Designing an antibody Fv against a DUF5678 domain-containing protein

The target is a DUF5678 domain-containing protein from unclassified Candidatus Altiarchaeales.

Target sequence: MTEEFLYFKRHLSELEKRYGGEVIAISDKKVIAHGKDMNKVYEDARTIVGNKHIFVTEIPKEKELLIL

Starting Fv, numbered sequentially along each chain: VH: QVQLVQSGGEVKKPGASVKVSCKASGYIGFFPVDSWVRQAPGQGLEWMGWIIDVKDKANYEQKFQGRVTMTTDTSTGTAYMELRSLTSDDTAVYYCARLSLEFDRDSRRRISVVWGQGTTVTVSS VL: DIQLTQSPDSLAVSLGERATINCKSSQSLYDSELKVNVLAWYQQKPGQPPKLLIYWASTRASGVPDRFSGSGSGTDFTLTISSLQAEDVAVYYCQQRRKDPLTFGGGTKVDIK

Backbone model:
């Protein structure tokens, strides 16, 4: 279990409230990029942190979780 | 676009177990919602359960409780469904599925569901 | 558990004509906090996985042609194909996520007359 995934899991409620409906990238125990395009968020994050591990994930809105 | 690629079909004897994998092609993050659905030959769709690994939550349909385990491996982007104590009633195509978030040119949110291609499991004596 | 009953079980429609599929739920699918009916429609063509057509009863999913529309609320829902095309030959399922366990309707087979 990566450090970035542990950060995500630990802060999930806050991240859902702040970034619902977006994609986020986590590195260095913080959100370093976010937006609506996963590839752009990943590339923005890569530019910031270089070779460090990046955890990228979509954050659905609450009602979107009720689809599947 | 993310694709879900499932492991190949399997033939099993009654009493055995099967573990189906579902790998996200081109995805670099975590699966926020994983759902598994099966379909027996000539029959309708049957929900098996979902898992939200980041919340340590799983919810299995009652008929599978105790003999199904759903897991994820975020390092490889792979989800797994293991079904134990197989009987001939478990012969089916098994699908994985997840939400996909999209935006149109007006930045309006459009939702889809990405499905794996299906994995045929045949249980025969 | 919430049961979904689809009607008819099968339907034959001439090309270019309207197809109408009904789904009745044993309990209301309306979520008053989120203000949505938690019902989806799926299309499944032979040998293929299902495809999401409609979610929240009436919202068309990404890439779904305009001829597909969903309507209804509470316990009574309808999928309409306004002008049936050859590629619409499939089995159609309604699905609810209002309450666990997630359930599907029994399916409606649509064929060309």
């Amino acid at each position: 279990m990566t450090e970035e995934f542990l950060y995500f899991k630990r802060h999930l409620s806050e991240l859902e409230k702040r970034y619902g409906g977006e994609v986020i990238a986590i590195s260095d125990k913080k959100v370093i990029a976010h937006g609506k395009d996963m590839n752009k968020v990943y590339e923005d994050a890569r530019t910031i942190v270089g070779n460090k591990h990046i955890f990228v994930t979509e954050i659905p809105k609450e009602k979107e979780l009720l689809i599947l | 676009q993310v694709q879900l690629v499932q492991s190949g079909g399997e033939v099993k004897k009654p009493g055995a177990s099967v573990k189906v994998s579902c790998k996200a092609s081109g995805y670099i993050g975590f699966f926020p919602v994983d759902s598994w659905v099966r379909q027996a030959p000539g029959q309708g769709l049957e929900w098996m359960g979902w898992i939200i690994d980041v919340k340590d939550k799983a919810n299995y349909e009652q008929k599978f409780q105790g003999r199904v385990t759903m897991t994820t491996d975020t390092s490889t982007g792979t989800a797994y469904m293991e079904l134990r104590s197989l009987t001939s009633d478990d012969t089916a195509v098994y699908y994985c599925a997840r939400l996909s978030l999209e935006f149109d040119r007006d930045s309006r949110r459009r939702i889809s569901v990405v499905w794996g291609q299906g994995t045929t499991v045949t249980v025969s004596s | 558990d919430i049961q979904l009953t689809q009607s008819p079980d099968s339907l034959a429609v001439s090309l270019g004509e309207r197809a109408t599929i009904n789904c009745k739920s044993s309990q209301s699918l309306y979520d008053s906090e989120l203000k949505v009916n938690v019902l989806a429609w799926y299309q499944q063509k032979p040998g293929q996985p299902p495809k999401l057509l409609i979610y929240w009863a009436s919202t068309r999913a990404s890439g779904v042609p305009d001829r597909f529309s969903g309507s209804g609320s509470g316990t009574d829902f309808t999928l309409t194909i306004s002008s049936l095309q050859a590629e619409d030959v499939a089995v159609y399922y309604c699905q609810q996520r209002r309450k666990d366990p997630l359930t599907f309707g029994g399916g409606t087979k649509v064929d060309i007359k």

All structures and binding effects here are computed, not measured.

Step 1. The starting design receives heavy-chain Phe30Tyr in CDR-H1 and light-chain Tyr55Val in the framework. Phe30 lies against target Phe5 and Phe55, its backbone hydrogen-bonded to target Thr57, while Tyr55 rests on target Ile67. As a result of these mutations, predicted affinity increases, and the variant becomes the current lead. Tyr30 only grazes target Phe5, Phe8, Phe55 and Thr57, and Val55 keeps the Ile67 contact. Compact valine may fit better beside isoleucine, but the contacts do not clearly explain the gain.

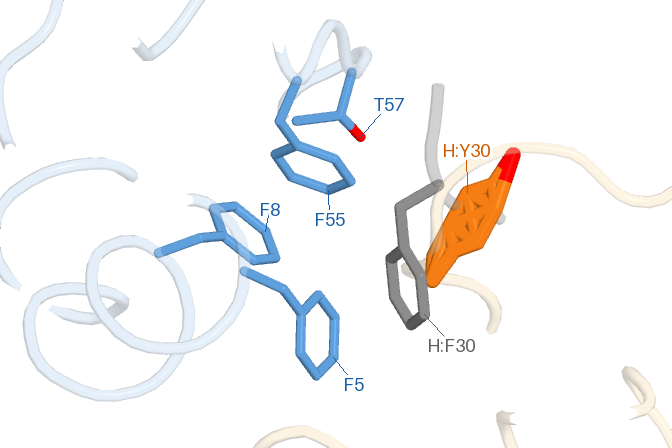
Heavy-chain Phe30Tyr, with the old side chain gray, the new one orange, and target Phe5, Phe8, Phe55 and Thr57 blue. In every panel, a dashed line is a polar contact in that particular model; some don't hold up in repeat predictions, and the text doesn't count them.

Step 2. Light-chain Val55Tyr and Leu102Tyr, the latter in CDR-L3, replace residues touching target Ile67 and Leu68, respectively. What happens to predicted binding is that it drops sharply, and the current lead stays. No reliable complex emerges; the space around the target's C-terminus may be too tight for both rings.

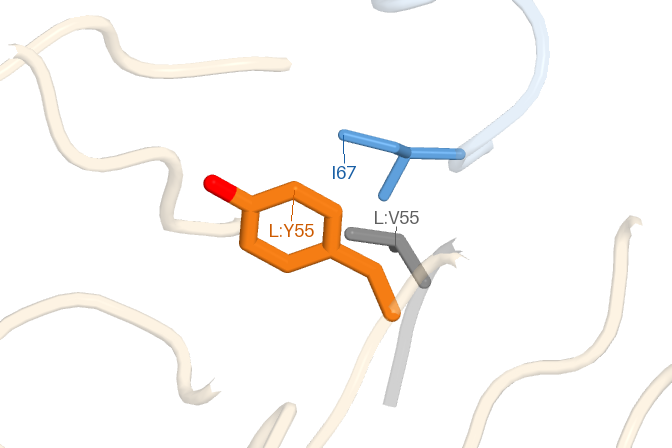
Light-chain Val55Tyr beside target Ile67.

Step 3. Heavy-chain Arg109Lys in CDR-H3 comes with light-chain Arg97His in CDR-L3. Arg109 touches target Gly21, hydrogen-bonds to the Ile59 backbone and forms a salt bridge with Glu64. Arg97 contacts target Leu66 and Leu68, hydrogen-bonding to the latter's backbone. This pair in the Fv: likely a far poorer binder than the current lead, so neither is kept. The binding mode is uncertain, but arginine's reach and hydrogen bonding may matter at either site.

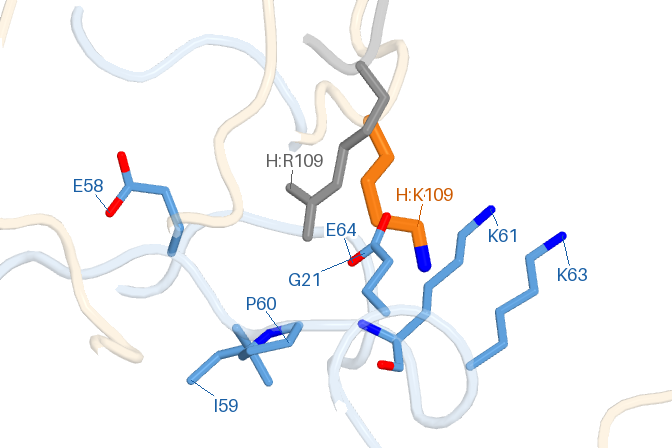
Heavy-chain Arg109Lys, overlaid on the earlier pose, near target Gly21, Ile59 and Glu64.

Step 4. Let's talk about heavy-chain Lys55Tyr in CDR-H2 and Leu99His in CDR-H3. Lys55 touches target Leu12 and pairs with Glu16, while Leu99 meets target Glu64 and Ile67. The mutations badly hurt predicted binding and are dropped. The variant cannot be placed with confidence; rigid rings may fit poorly where flexible chains sat.

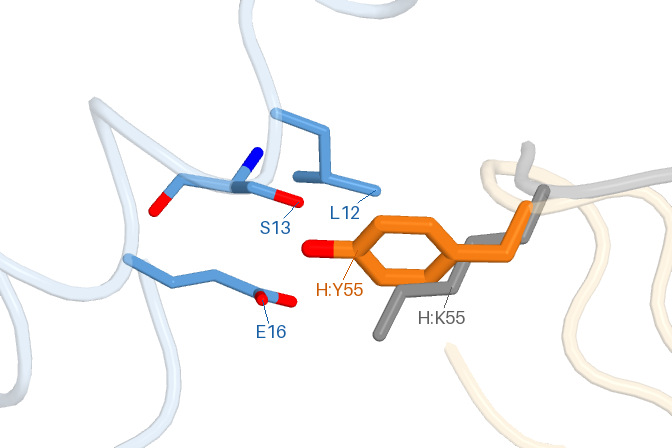
Heavy-chain Lys55Tyr, overlaid on the earlier pose, near target Leu12, Ser13 and Glu16.

Step 5. Heavy-chain Ile52Gln changes a CDR-H2 residue with no stable target contact, and heavy-chain Leu99Arg changes one against target Glu64 and Ile67. Modelled engagement of the target intensifies, making this the current lead. Gln52 also lacks a stable contact, while Arg99 lies against target Leu65 and Ile67. Heavy-chain Tyr30 gains a backbone hydrogen bond with target Val56, though the salt bridge to target Glu16 goes. Arginine's long stem may suit these hydrophobic neighbours, but its effect is not isolated.

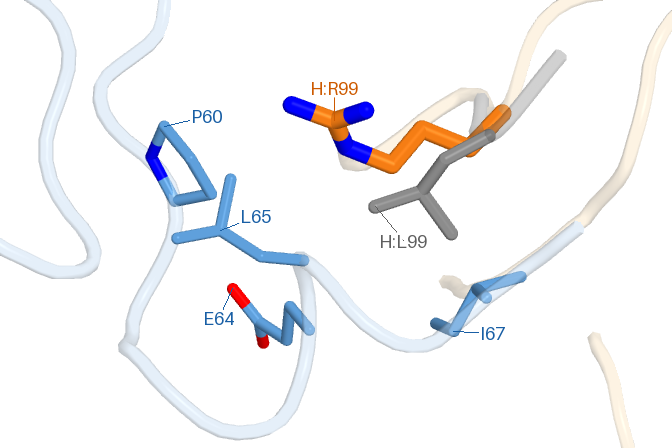
Heavy-chain Leu99Arg among target Pro60, Glu64, Leu65 and Ile67.

Step 6. The heavy chain takes Tyr30Phe and, in CDR-H2, Asp56Glu. Tyr30 nestles among target Phe5, Phe8, Phe55 and Thr57, and Asp56 forms a salt bridge with target Lys9. As a result of the mutations, predicted affinity falls steeply, and both are discarded. Glu56 preserves the bridge, but Phe30 merely brushes target Phe55 and Thr57 and loses the Val56 bond, suggesting a loosened CDR-H1.

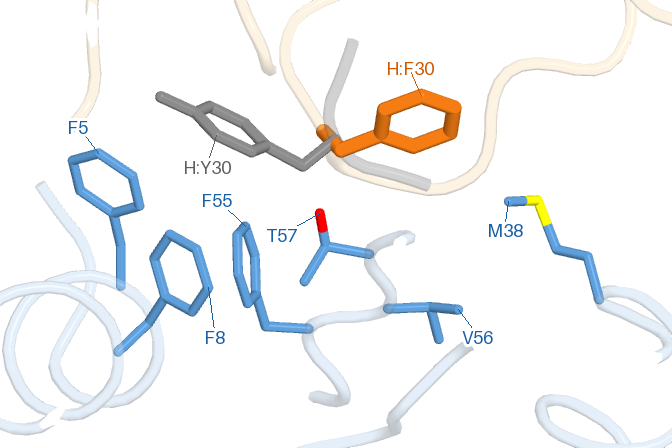
Heavy-chain Tyr30Phe with target Phe5, Phe8, Phe55, Val56 and Thr57.

Step 7. Heavy-chain Tyr30Phe, at that same aromatic patch, now accompanies light-chain Leu34Met in CDR-L1, where leucine touches target Glu62, Lys63 and Leu66. What happens to computed binding is that it goes far down, and the current lead stands. Met34 keeps leucine's partners, while Phe30 retains the backbone bond to target Val56 without the side-chain packing. That lost packing is a plausible cause.

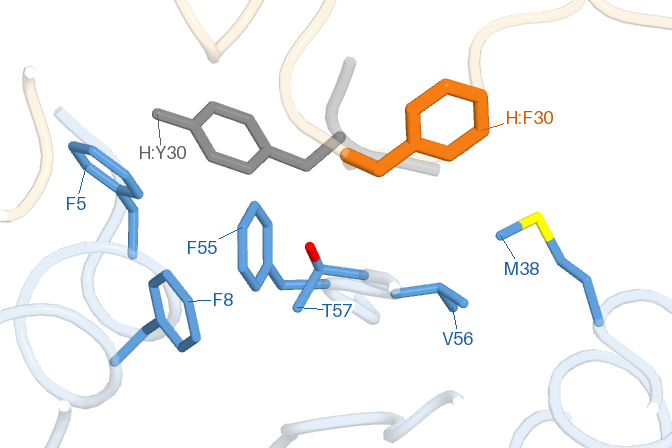
Heavy-chain Tyr30Phe near target Phe5, Phe8, Met38 and Val56.

Step 8. Heavy-chain Ser35Tyr alters a CDR-H1 contact with target Leu68, and heavy-chain Arg99Leu replaces the arginine against target Leu65 and Ile67. These mutations in the Fv: likely a much poorer binder than the current lead, which is retained. Tyr35 still touches Leu68 and hydrogen-bonds to the Leu65 backbone, and Leu99 returns to target Glu64 and Ile67. However, CDR-H1 loses contacts with target Phe5, Met38 and Tyr42, so the new bond may come at the cost of a displaced loop.

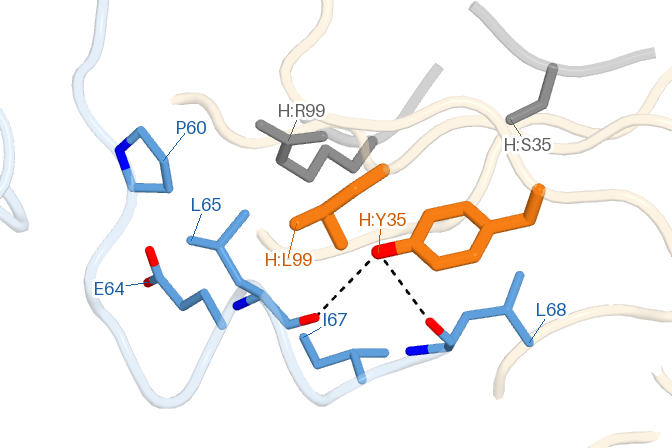
Heavy-chain Arg99Leu and Ser35Tyr with target Glu64, Leu65, Ile67 and Leu68.

Step 9. Let's talk about heavy-chain Gly29Tyr and Arg99Ser. Gly29, in CDR-H1, skims target Val56, and Arg99 contacts target Leu65 and Ile67. The pair severely hurts predicted binding and is set aside. There is no dependable pose to interpret, though tyrosine could crowd the loop and serine lacks arginine's reach.

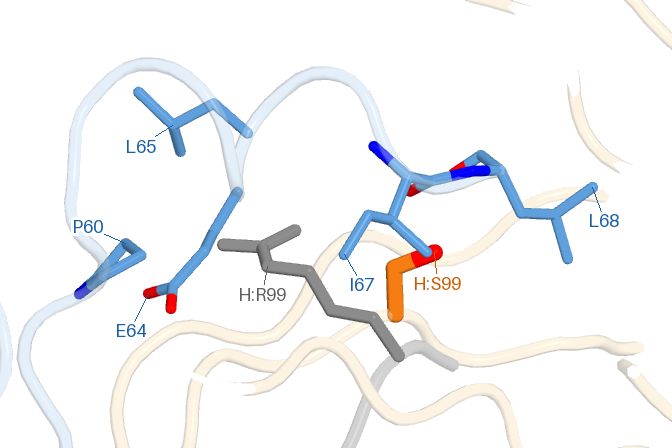
Heavy-chain Arg99Ser, overlaid on the earlier pose, near target Leu65, Ile67 and Leu68.

Step 10. Heavy-chain Ala97Tyr and Glu102Arg change CDR-H3 residues in faint contact with target Leu68 and Glu58, respectively. Predicted engagement wanes greatly, leaving the current lead in place. Arginine might be expected to complement Glu58, yet no trustworthy complex results. Added bulk at the loop's base is one possible cause.

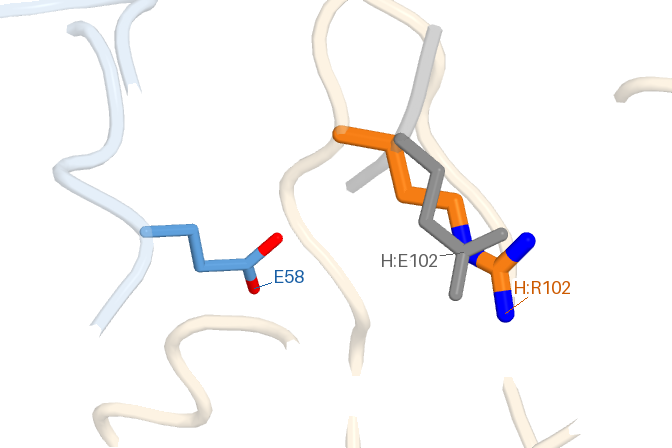
Heavy-chain Glu102Arg, overlaid on the earlier pose, beside target Glu58.

Step 11. Heavy-chain Asp53Glu in CDR-H2 joins heavy-chain Ser100His in CDR-H3. Asp53 lightly touches target Phe5 and Lys9, and Ser100 grazes target Glu58. As a result of these mutations, predicted affinity increases, and both enter the current lead. Glu53 rests against target Phe5, while His100 has no persistent partner. Glutamate's extra methylene may help it reach the ring, although an indirect contribution from histidine remains possible.

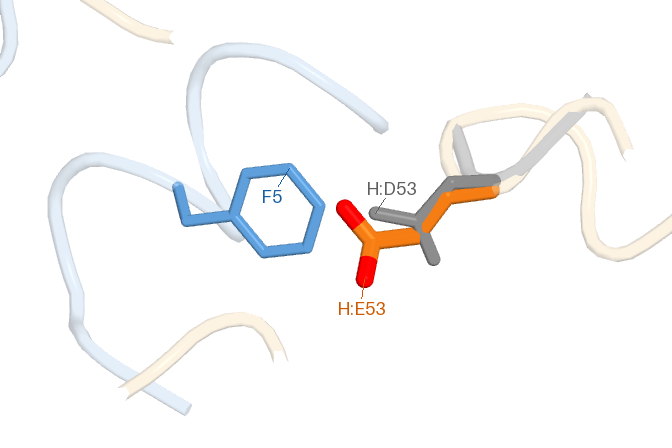
Heavy-chain Asp53Glu beside target Phe5.

Step 12. Heavy-chain Arg99Gly and Leu101Pro both fall in CDR-H3. Arg99 meets target Leu65 and Ile67, and Leu101 meets target Glu58, Pro60 and Glu64. What happens to modelled binding is that it goes down, so neither carries forward. Gly99 holds no lasting contact, Pro101 touches target Glu58 and Leu65, and the pose shifts, with light-chain Leu34 and Val38 losing target Leu66. Glycine and proline may reshape the loop enough to unsettle the light chain too.

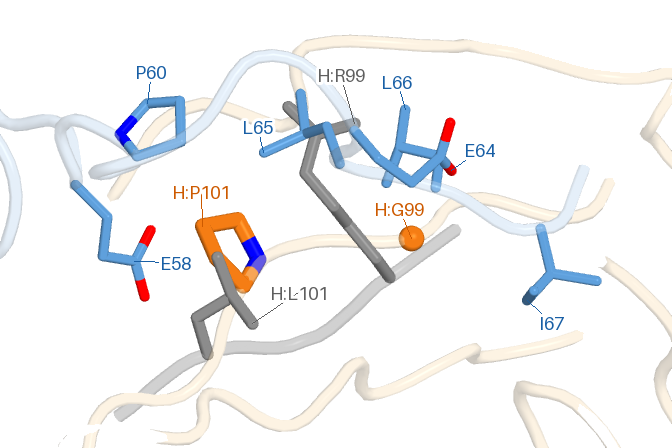
Heavy-chain Leu101Pro and Arg99Gly with target Glu58, Pro60, Leu65 and Ile67.

Step 13. Heavy-chain Tyr30Phe and Arg99Leu restore starting residues where tyrosine contacts the target's aromatic patch and arginine its Leu65 and Ile67. These reversions in the Fv: likely a poorer binder than the current lead, which remains. Phe30 now touches target Phe8, Leu12 and Pro60 without the Val56 bond, and Leu99 touches only target Ile67. Contacts with target Met38 and Tyr42 also go, suggesting that CDR-H1 settles less favorably.

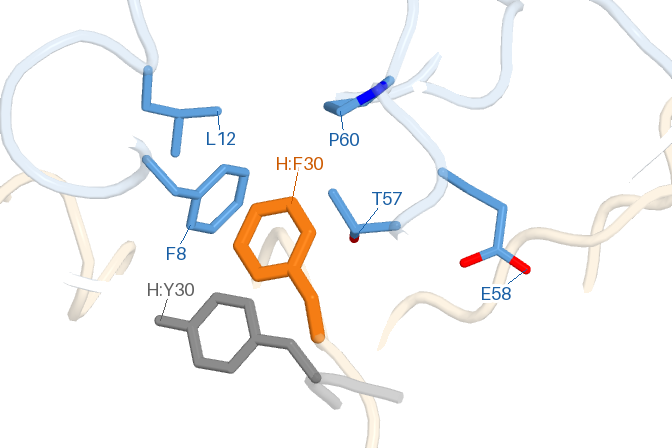
Heavy-chain Tyr30Phe, with the old binder overlaid on the new pose, near target Phe8, Leu12 and Pro60.

Step 14. Let's talk about heavy-chain Tyr30Phe with light-chain Leu34Ala. Tyr30 occupies the aromatic patch, and Leu34 spans target Glu62, Lys63 and Leu66. The combination greatly hurts expected binding and is not kept. Phe30 contacts target Phe5, Phe8 and Phe55 but loses Thr57 and the Val56 bond, while Ala34 reaches only target Lys63. Thinner contact at both sites may explain the decline.

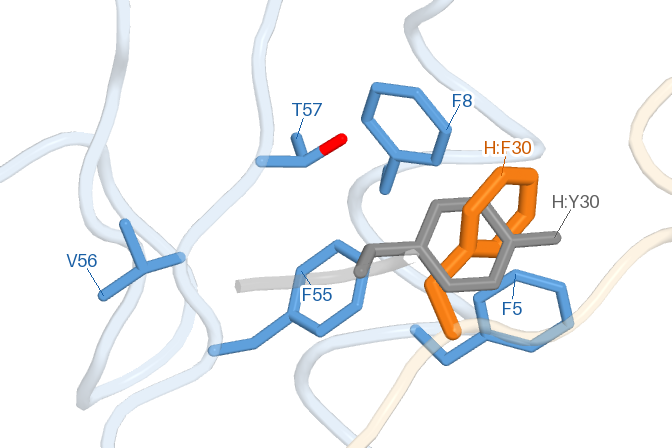
Heavy-chain Tyr30Phe among target Phe5, Phe8, Phe55, Val56 and Thr57.

Step 15. Heavy-chain Asp56Tyr replaces the salt-bridge partner of target Lys9, and light-chain Leu34Asn replaces the leucine against target Glu62, Lys63 and Leu66. Computed engagement wanes sharply, and the current lead is unchanged. Tyr56 touches and hydrogen-bonds to Lys9, and Asn34 keeps leucine's neighbours. The cost may lie in the lost charge pair, or in placing a polar amide against hydrophobic Leu66.

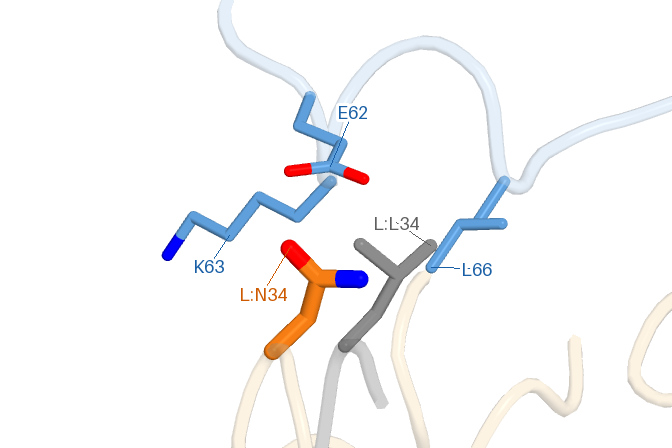
Light-chain Leu34Asn with target Glu62, Lys63 and Leu66.

Step 16. Heavy-chain Glu53Ser and light-chain Val55Ala shorten residues touching target Phe5 and Ile67, respectively. As a result, predicted affinity decreases greatly, and both are dropped. Ala55 still meets Ile67, but Ser53 has no stable contact, and heavy-chain Tyr30 loses target Phe5 and the Val56 bond. Glu53 may help organize this patch, though alanine may also cover Ile67 less well.

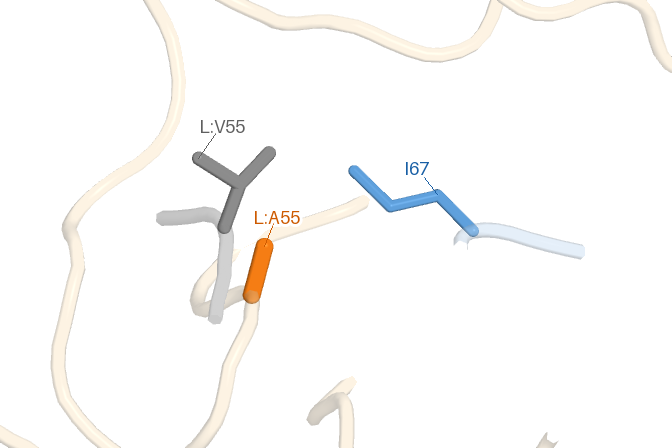
Light-chain Val55Ala beside target Ile67.

The best design is the one from step 11, predicted to bind far better than the start. It carries heavy-chain Phe30Tyr, Ile52Gln, Asp53Glu, Leu99Arg and Ser100His, plus light-chain Tyr55Val.

Final sequence: VH: QVQLVQSGGEVKKPGASVKVSCKASGYIGYFPVDSWVRQAPGQGLEWMGWIQEVKDKANYEQKFQGRVTMTTDTSTGTAYMELRSLTSDDTAVYYCARRHLEFDRDSRRRISVVWGQGTTVTVSS VL: DIQLTQSPDSLAVSLGERATINCKSSQSLYDSELKVNVLAWYQQKPGQPPKLLIVWASTRASGVPDRFSGSGSGTDFTLTISSLQAEDVAVYYCQQRRKDPLTFGGGTKVDIK

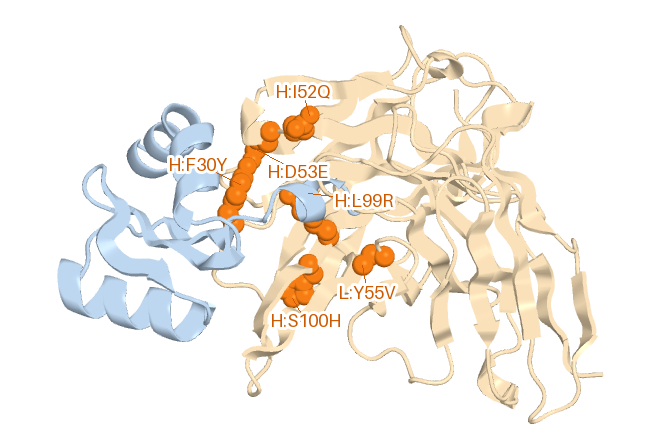
The final complex, with the target pale blue, the binder pale orange and side chains that differ from the start as orange spheres.

The predictions favor a binder that holds both the target's aromatic patch and its hydrophobic C-terminal tail. Because mutations come in pairs, individual preferences are inferences. At the patch, they favor heavy-chain Tyr30 against target Phe5, Phe8 and Phe55, with its backbone bonded to target Val56. Every variant restoring phenylalanine fares worse, although no specific bond from the hydroxyl explains this. Nearby, they favor heavy-chain Glu53 reaching target Phe5, hydrophobic Val54 against target Phe8 and Leu12, and acidic Asp56 facing target Lys9.

Around target Leu65 to Leu68, the favored arrangement uses long arginines at heavy-chain 99 and light-chain 97, aliphatic light-chain Leu34, Val55 and Leu102, and aromatic light-chain Trp56. Heavy-chain Arg109 pairs with the adjacent target Glu64. The predictions argue against shortening these side chains, introducing glycine and proline together into CDR-H3, or adding rings at heavy-chain 29, 35, 97 and 99 or light-chain 55 and 102.